# A minibinder against a Campylobacter methyltransferase

A helical leucine, flanked by glutamates and lysines, marked the middle of the binding site on this Campylobacter methyltransferase. The sequence shown may be just one domain of the enzyme. All structures and judgments about binding below were computed, and none was measured.

Target sequence: MKLNKIYNTDCLEFMRSMPDSCVDLVVTDPPYEIHTKGGGLGKRPVYENGALSKISQGFDAEATLEQIARICKKINIFIFCSTKQKPRIMNWGYERDCNIAELAWYKPNAAPFTNNTFKSDLENIIYIREKGVKIKGISRLFTHNCGKSKYGHPTEKPLEIIEKLILTASNEGDLIFDPFMGSGTTAAACKELNRNFIGCEIESKYCEIAEKRLRKTIRGLL

Starting binder: MSKEELKEEIRELARKLAEMFIRQGENEVNAMLLYYRILRLKREFAEAGLSPKEILRIAFKEIRRTMKGKYEKALEKIEKKIR

In silico complex, binder last:
């Protein structure tokens, strides 16, 4: 397994090939479940052309977290999730006697809401760590505008937020794993912060986008 | 790019970095992020042909100007570490 690579593969298959206790931190943004009523869409989803069906299938959180726990030196995970996913992810951590924190990304410029719902201006982040894992203190709330997809990924997270998550829970030279790399925000953050990374992305076009992103200079990042 | 164009680009990027830090506030993680940004800026403009000492002089001058004299303890720590 080569470091500082984005593998175009299924993450469960890749993780089965990874040794036990080889990564220091996982930072990841798996697909959110999409639920429709009456055969129609209740809201316009954020998605890539041709990728909606994969997003609507969700992911197996228990299987994914079990492999993450095996490959982590100590359980140490930041995971973005929907409100629907949050209880399952938190309970998984509690069942393992982990410390859990809730963090959030607040989007002041979020799109207008429809009637009978809250504005979609908050993204959930769950932090799960084994007892004894140390962190640097940060605010649990990140205020950052959402932008247009800069790299063509419908769920792209701000680089600044991912950098802060990595800085708080890792040291220079540590290995960061992202099983749902997308357009490469975690990889780009690792490059900025002198961390090693490994990532998985099943869509080859996002792997290509992420690789191009890693070649950008500081001019291109700011 | 000419050396003068490179120096102006350093000023622009340094200003952006200072504005980010002001917006985010002073804490250990935000200071670390600023440190890594300045370190990368130094490395890349050195590869473009400017002396590292001159790059840092220009960058820190612009950062201090933008911060209006605030955060000097954090900036001194960062500058010492970059050396």
């Amino acid at each position: 397994m080569k470091l500082n690579k984005i593998y175009n593969t299924d993450c469960l298959e890749f993780m089965r090939s990874m040794p036990d206790s080889c990564v220091d931190l996982v930072v990841t943004d798996p697909p959110y479940e999409i639920h429709t009523k009456g055969g129609g869409l209740g809201k316009r989803p954020v998605y890539e052309n041709g990728a909606l069906s994969k997003i609507s299938q969700g992911f197996d959180a228990e299987a994914t977290l079990e492999q993450i726990a095996r490959i982590c030196k100590k359980i140490n995970i930041f995971i973005f999730c929907s409100t629907k996913q949050k209880p399952r992810i938190m309970n998984w951590g509690y069942e393992r006697d982990c410390n859990i924190a809730e963090l959030a990304w607040y989007k002041p410029n979020a799109a207008p809401f429809t009637n009978n719902t809250f504005k979609s201006d908050l993204e959930n982040i769950i932090y799960i760590r084994e007892k004894g894992v140390k962190i640097k203190g940060i605010s649990r709330l990140f205020t950052h505008n959402c932008g247009k997809s800069k790299y063509g990924h419908p769920t792209e997270k701000p680089l600044e937020i991912i950098e802060k998550l990595i800085l708080t829970a890792s040291n220079e030279g540590d290995l960061i794993f992202d099983p749902f790399m997308g357009s490469g925000t975690t990889a780009a953050a690792c490059k900025e912060l002198n961390r090693n990374f490994i990532g998985c992305e099943i869509e080859s076009k996002y792997c290509e986008i992420a690789e191009k992103r890693l070649r950008k200079t500081i001019r291109g990042l700011l | 790019m000419s050396k003068e164009e490179l120096k102006e680009e350093i000023r622009e990027l340094a200003r952006k970095l200072a504005e980010m830090f002001i917006r985010q506030g002073e804490n250990e993680v935000n200071a670390m992020l600023l440190y890594y940004r300045i370190l990368r800026l130094k490395r890349e403009f050195a590869e473009a042909g400017l002396s590292p000492k001159e790059i840092l002089r220009i960058a820190f001058k612009e950062i201090r100007r933008t911060m209006k004299g605030k955060y000097e303890k954090a900036l001194e720590k960062i500058e010492k570490k970059i050396r």

That leucine was the target's L167. The 83-residue binder laid its second helix across it and reached toward I218 in the target's C-terminal tail. The binder's first helix met the target's E160 and K164, along with R219 and L222 in the tail. Throughout, residues numbered above 83 belong to the target, and every replacement was made in the binder.

## The patch around L167 and its charged rim

The first candidate, V29Y, was expected to hurt binding badly. The binder's valine had nestled among the target's K136, I138, K164, L167 and T168, and with tyrosine there, the binder could not be placed reliably. A space suited to a small branched side chain probably had no room for an aromatic ring.

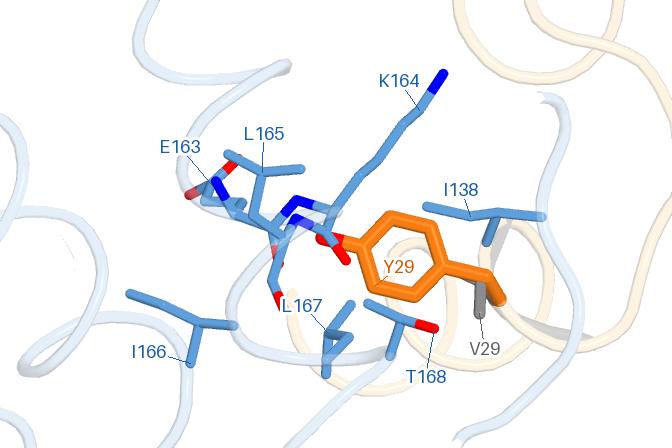
V29Y is laid onto the earlier pose, with the old side chain gray, the new one orange, and target residues including I138, K164, L167 and T168 blue. Throughout, dashed lines are the polar contacts of just the one model drawn; the discussion ignores those that don't recur across predictions.

Y36H+F45S was predicted to hurt. On the second helix, Y36 had rested against the target's L167, L193 and N194 and hydrogen-bonded to R195, whereas histidine kept only L193. The binder's R37 also lost its salt bridge to E192. Position 45 had no lasting target contact in either form, which made the shorter ring the likelier cause, although an effect of serine on the fold could not be excluded.

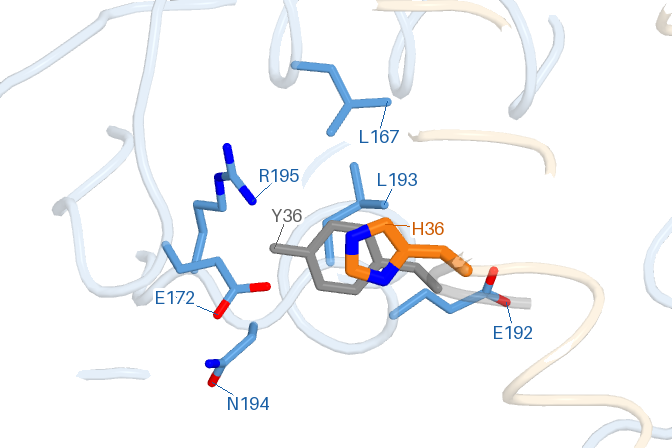
Y36H is shown with the target's L167, E192, L193, N194 and R195.

For M20L+R37M, the expected harm was large. M20, on the first helix, had only grazed the target's E160, but R37, on the second, had formed salt bridges with E163 and E192. No dependable pose emerged. Removing a positive charge from between these glutamates was a plausible cause, though neither replacement was tried alone.

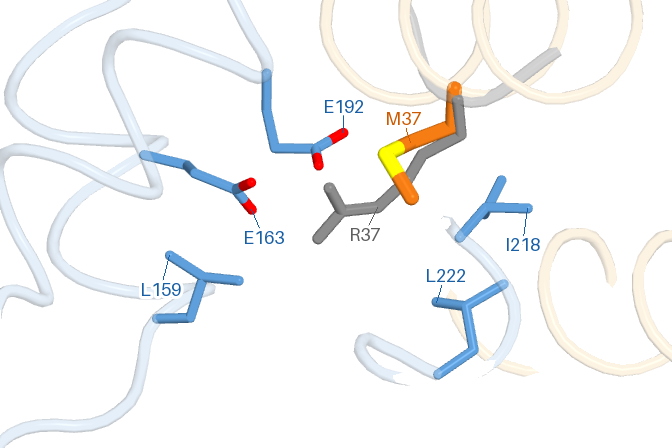
R37M is overlaid on the earlier pose near the target's L159, E163 and E192.

Y36R was also expected to hurt severely, and it left the binder's placement uncertain. Arginine can donate hydrogen bonds, but it probably could not reproduce the fit of tyrosine's ring against the target's L167 and L193. It would also have brought positive charge close to R195.

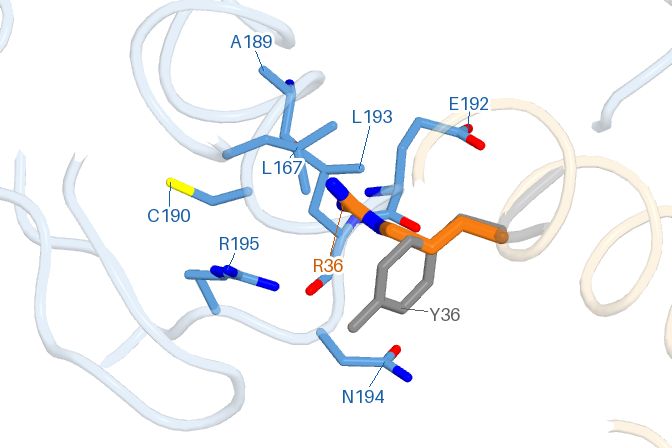
Y36R is laid onto the earlier pose beside the target's L167, L193, N194 and R195.

Predicted binding was badly hurt by E28W+L41M. At opposite ends of the second helix's contact face, E28 had leaned on the target's K136 and L41 had brushed I218. Trading an acid beside a lysine for bulky tryptophan may have been costly, but without a trustworthy pose the cause remained open. The starting sequence was still the working design.

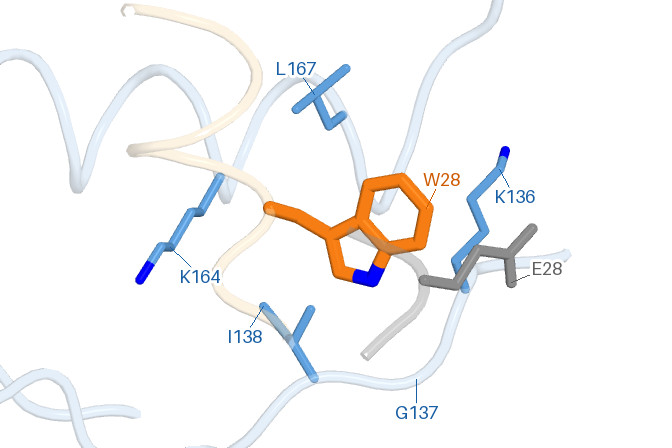
E28W is superimposed on the earlier pose near the target's K136, G137 and I138.

## The target's C-terminal tail

R40V+E44F was expected to hurt. The binder's R40 had formed a salt bridge with the target's E192 and a hydrogen bond to the backbone of K216, while E44 had hydrogen-bonded to the backbone of I218. Both new side chains still touched I218, and valine touched E192, but the polar bonds were gone. Their loss apparently outweighed any relief from removing arginine's charge near the target's K191.

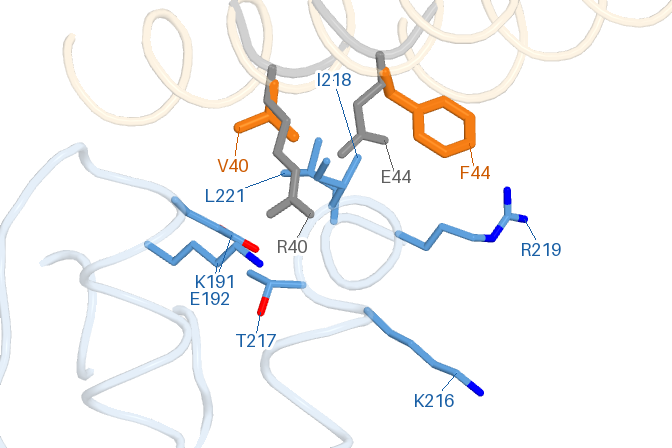
R40V+E44F is shown with the target's K191, E192, K216, T217 and I218.

L17I, on the first helix, was expected to help. Leucine had lain against the target's L222, whereas isoleucine made no consistent contact, and elsewhere the binder's R43 gained a hydrogen bond to the backbone of R219. The different branching may have adjusted how the helices sat together, but the contacts gave no direct explanation. L17I was carried into the working design.

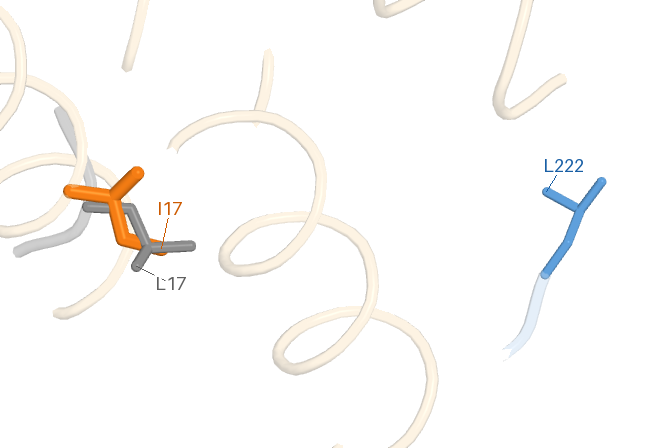
L17I is shown with the target's L222.

The prediction for R40M was that it would hurt. Methionine lay against the target's E192, I218 and L221 but could not keep arginine's salt bridge to E192. The binder shifted, gaining contacts that included a salt bridge from its E9 to R219, while its L39 left L222 and its R43 left I218 and R219. In this design, added nonpolar contact seemed a poor exchange for the charge pair.

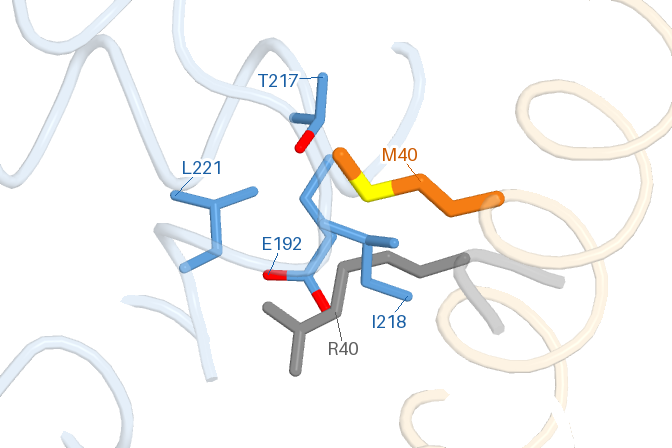
R40M appears among the target's E192, T217, I218 and L221.

R43K was expected to make little difference and was not kept. On the second helix, arginine had touched the target's I218 and L221 and bonded to the backbone of R219, and lysine held none of these. The pose moved, loosening the binder's L39 and R40 but bringing its E9 and L13 against R219. The flexible-looking tail may have allowed one set of contacts to stand in for another.

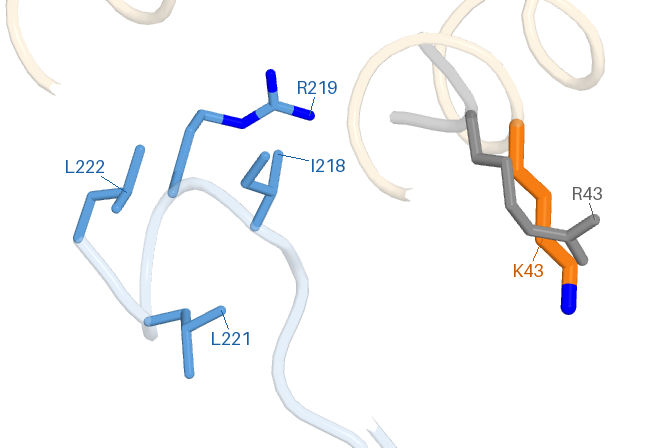
R43K is shown beside the target's I218, R219, L221 and L222.

## The glutamates around the central patch

Y36E was predicted to hurt a great deal. In the working design, tyrosine covered the target's L167 and L193 and hydrogen-bonded to E172, R195 and the backbone of L193. Glutamate merely touched L193, and the binder's L39 and E44 lost contacts with the tail. The missing ring, together with a negative charge near E172 and E192, probably accounted for the damage.

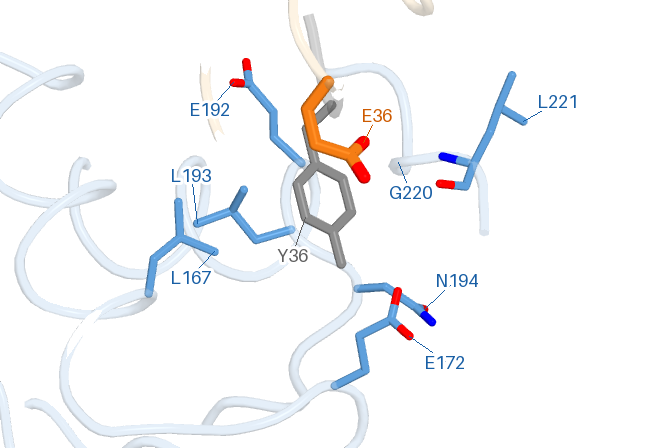
Y36E is shown with the target's L167, E172, E192 and L193.

Together, Q24S+R37K were expected to help. Q24, on the first helix, had hydrogen-bonded to the target's E160 and only rested against K164, whereas serine bonded to both. R37 had bridged only to E163 since L17I was adopted, and lysine reached both E163 and E192. Each replacement plausibly fitted the charged rim better, so neither could take the credit alone. Both joined L17I in the working design.

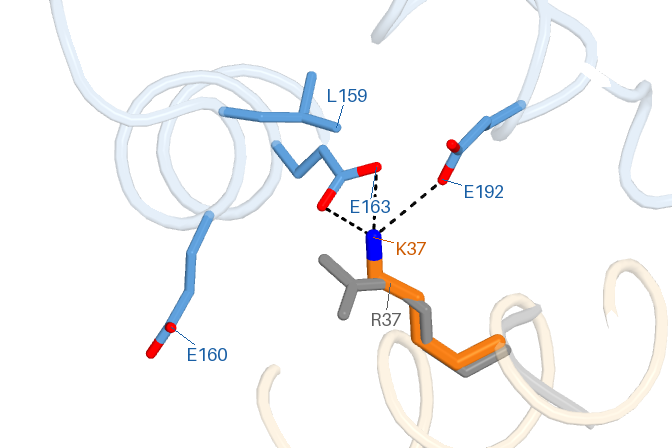
R37K is shown with the target's L159, E160, E163 and E192.

R40A left predicted binding about the same and was set aside. By then R40 touched the target's E192 and I218 without forming a salt bridge. Alanine kept the contact with I218, and the binder's I17 met L222. The contrast with the valine and methionine candidates suggested that arginine mattered less once K37 paired with E192, although alanine was never tried in the earlier designs.

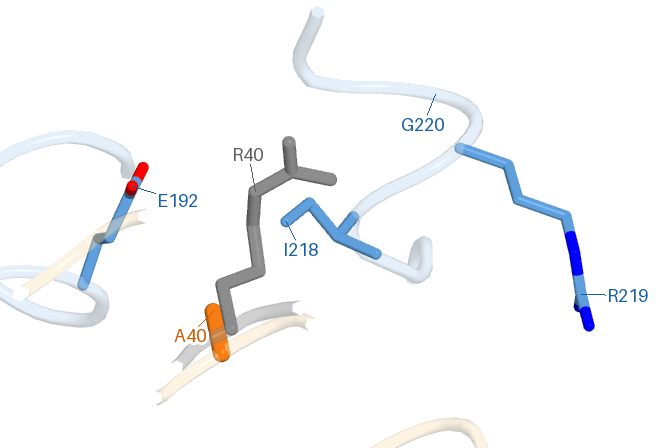
R40A appears beside the target's E192, I218, R219 and G220.

## The edges at K136 and L222

K16R+M32E was expected neither to help nor to hurt. K16 had made no stable contact, while arginine lay against the target's L222 and hydrogen-bonded to its backbone. M32 had touched K136 and L167, and glutamate kept L167 while forming a salt bridge with K136. These new bonds may have only repaid the cost of shedding water, or the replacements may have offset each other. Neither was retained.

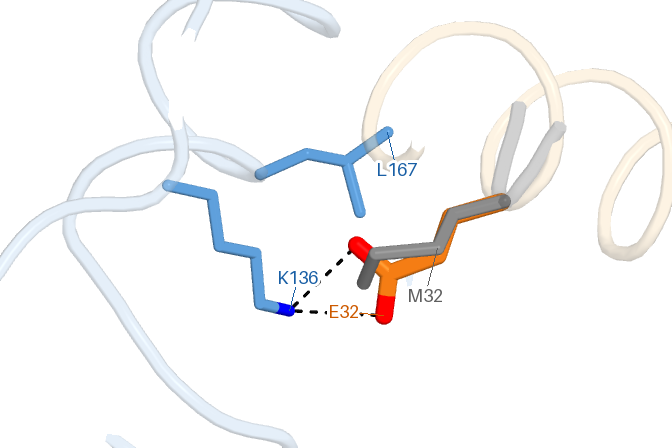
M32E is shown with the target's K136 and L167.

No real change was expected from I82V, on the binder's fourth helix. Isoleucine and valine both just skimmed the target's L222, so trimming the side chain probably had little to disturb. The working design kept I82.

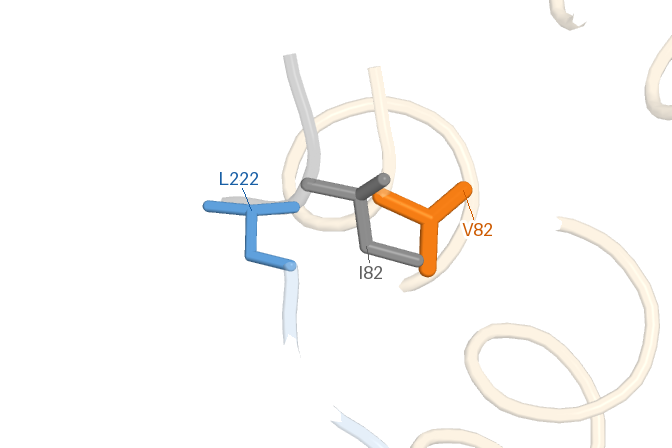
I82V is shown near the target's L222.

## The helical face from E160 to L167

Y35V+Y36H was expected to hurt greatly. Position 35 had no regular contact with the target before or after. At position 36, histidine again held only L193, giving up tyrosine's contact with L167 and its hydrogen bonds to E172 and R195. This echoed the other losses of Y36, though Y35V may have added to the harm.

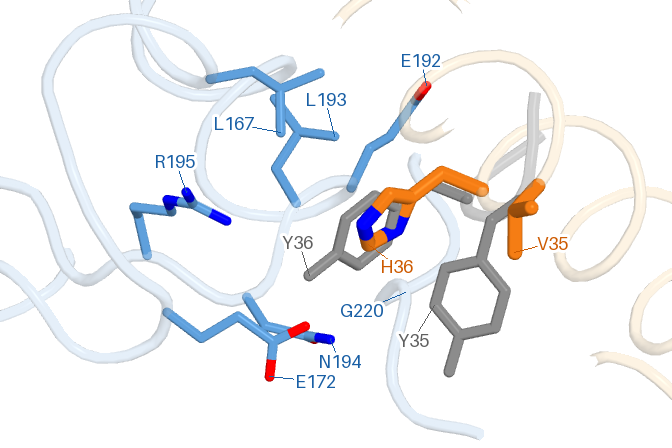
Y35V+Y36H is shown with the target's L167, E172, L193 and R195.

M20R hurt binding in the prediction. The binder's methionine had by then settled against the target's E160. Arginine might have paired with that acid, but it went to L222 instead, and the binder's R23 lost its own salt bridge to E160. Repulsion between arginines one helical turn apart was a possible reason.

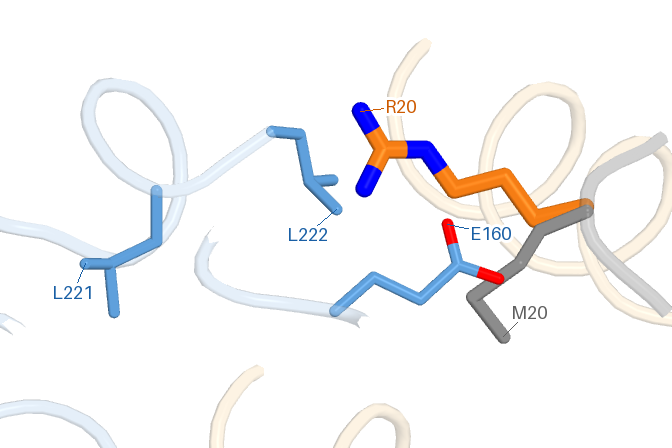
M20R appears with the target's E160, L221 and L222.

With N30S+K37R, binding was expected to be hurt badly. The binder's N30 had lightly touched the target's K164, and serine lost that contact. Restoring arginine at position 37 kept the salt bridge to E163 but dropped the one to E192. This supported the value of pairing with E192, although serine could also have weakened the second helix.

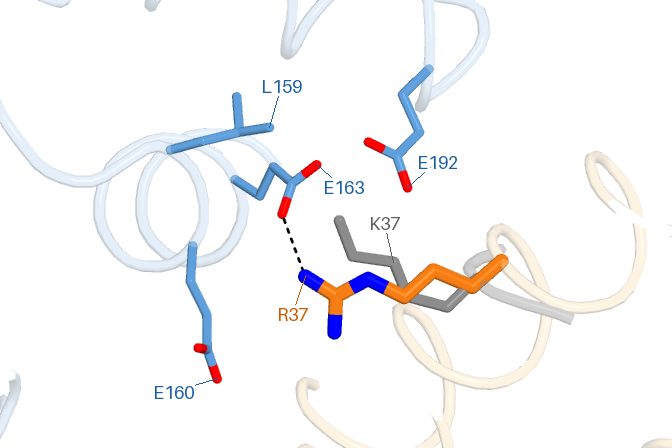
K37R is shown beside the target's L159, E160, E163 and E192.

M20F was predicted to hurt severely. Phenylalanine rested against the target's E160 as methionine had, and the binder's E9 gained a contact with R219, so the contacts did not explain the result. A rigid ring may have fitted less well than a flexible chain. M20 stayed.

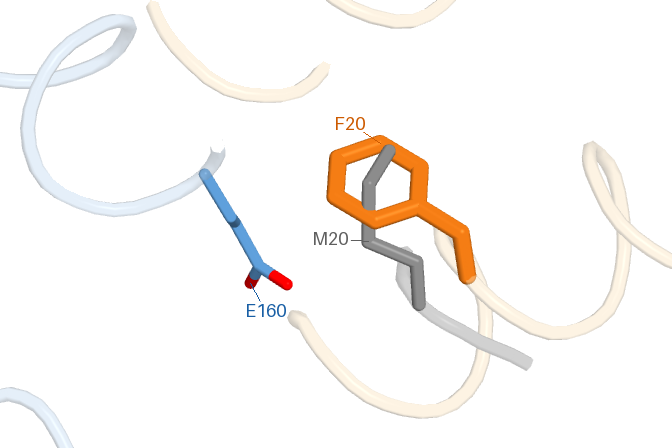
M20F is shown with the target's E160.

## The whole interface

The best design was L17I+Q24S+R37K. It was predicted to bind far better than the starting sequence, and its interface was modelled with confidence.

Final binder: MSKEELKEEIRELARKIAEMFIRSGENEVNAMLLYYKILRLKREFAEAGLSPKEILRIAFKEIRRTMKGKYEKALEKIEKKIR

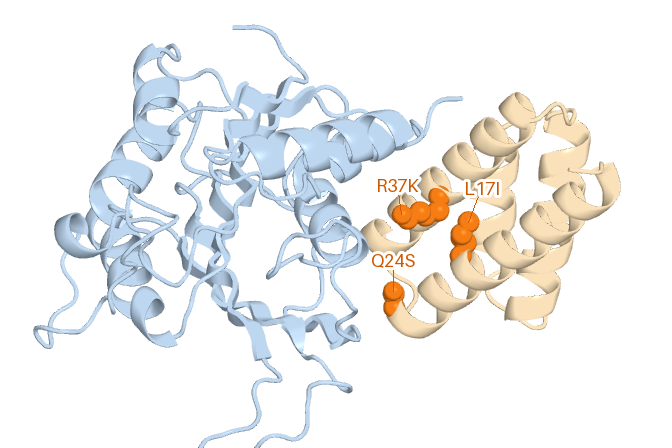
The final complex is shown with the target pale blue, the binder pale orange, and the side chains of L17I+Q24S+R37K as orange spheres.

The predictions favored a helix that covered the target's L167 with the binder's V29, M32, L33 and Y36. Position 29 suited compact valine far better than tyrosine. Position 36 appeared to need tyrosine's combination of a broad ring and a hydrogen-bonding tip, since every candidate with histidine, arginine or glutamate there fared worse. Position 32 accepted glutamate when paired with K16R, and L33 was never varied.

Around that core, the predictions favored partners for the target's charged rim: lysine at binder position 37 for E163 and E192, arginine at 23 for E160, and serine at 24 for E160 and K164. The serine and lysine earned their place only as a pair. On the first helix, methionine at 20 was preferred to arginine or phenylalanine, and isoleucine at 17 to leucine.

The binder's L39, R40, R43 and E44 lined the target's tail, where there seemed to be more freedom, as R43K was tolerated and so was R40A once K37 was present. The main things to avoid, by these predictions, were replacing Y36, putting aromatic rings at positions 20 or 29, and leaving the target's E192 without a salt bridge.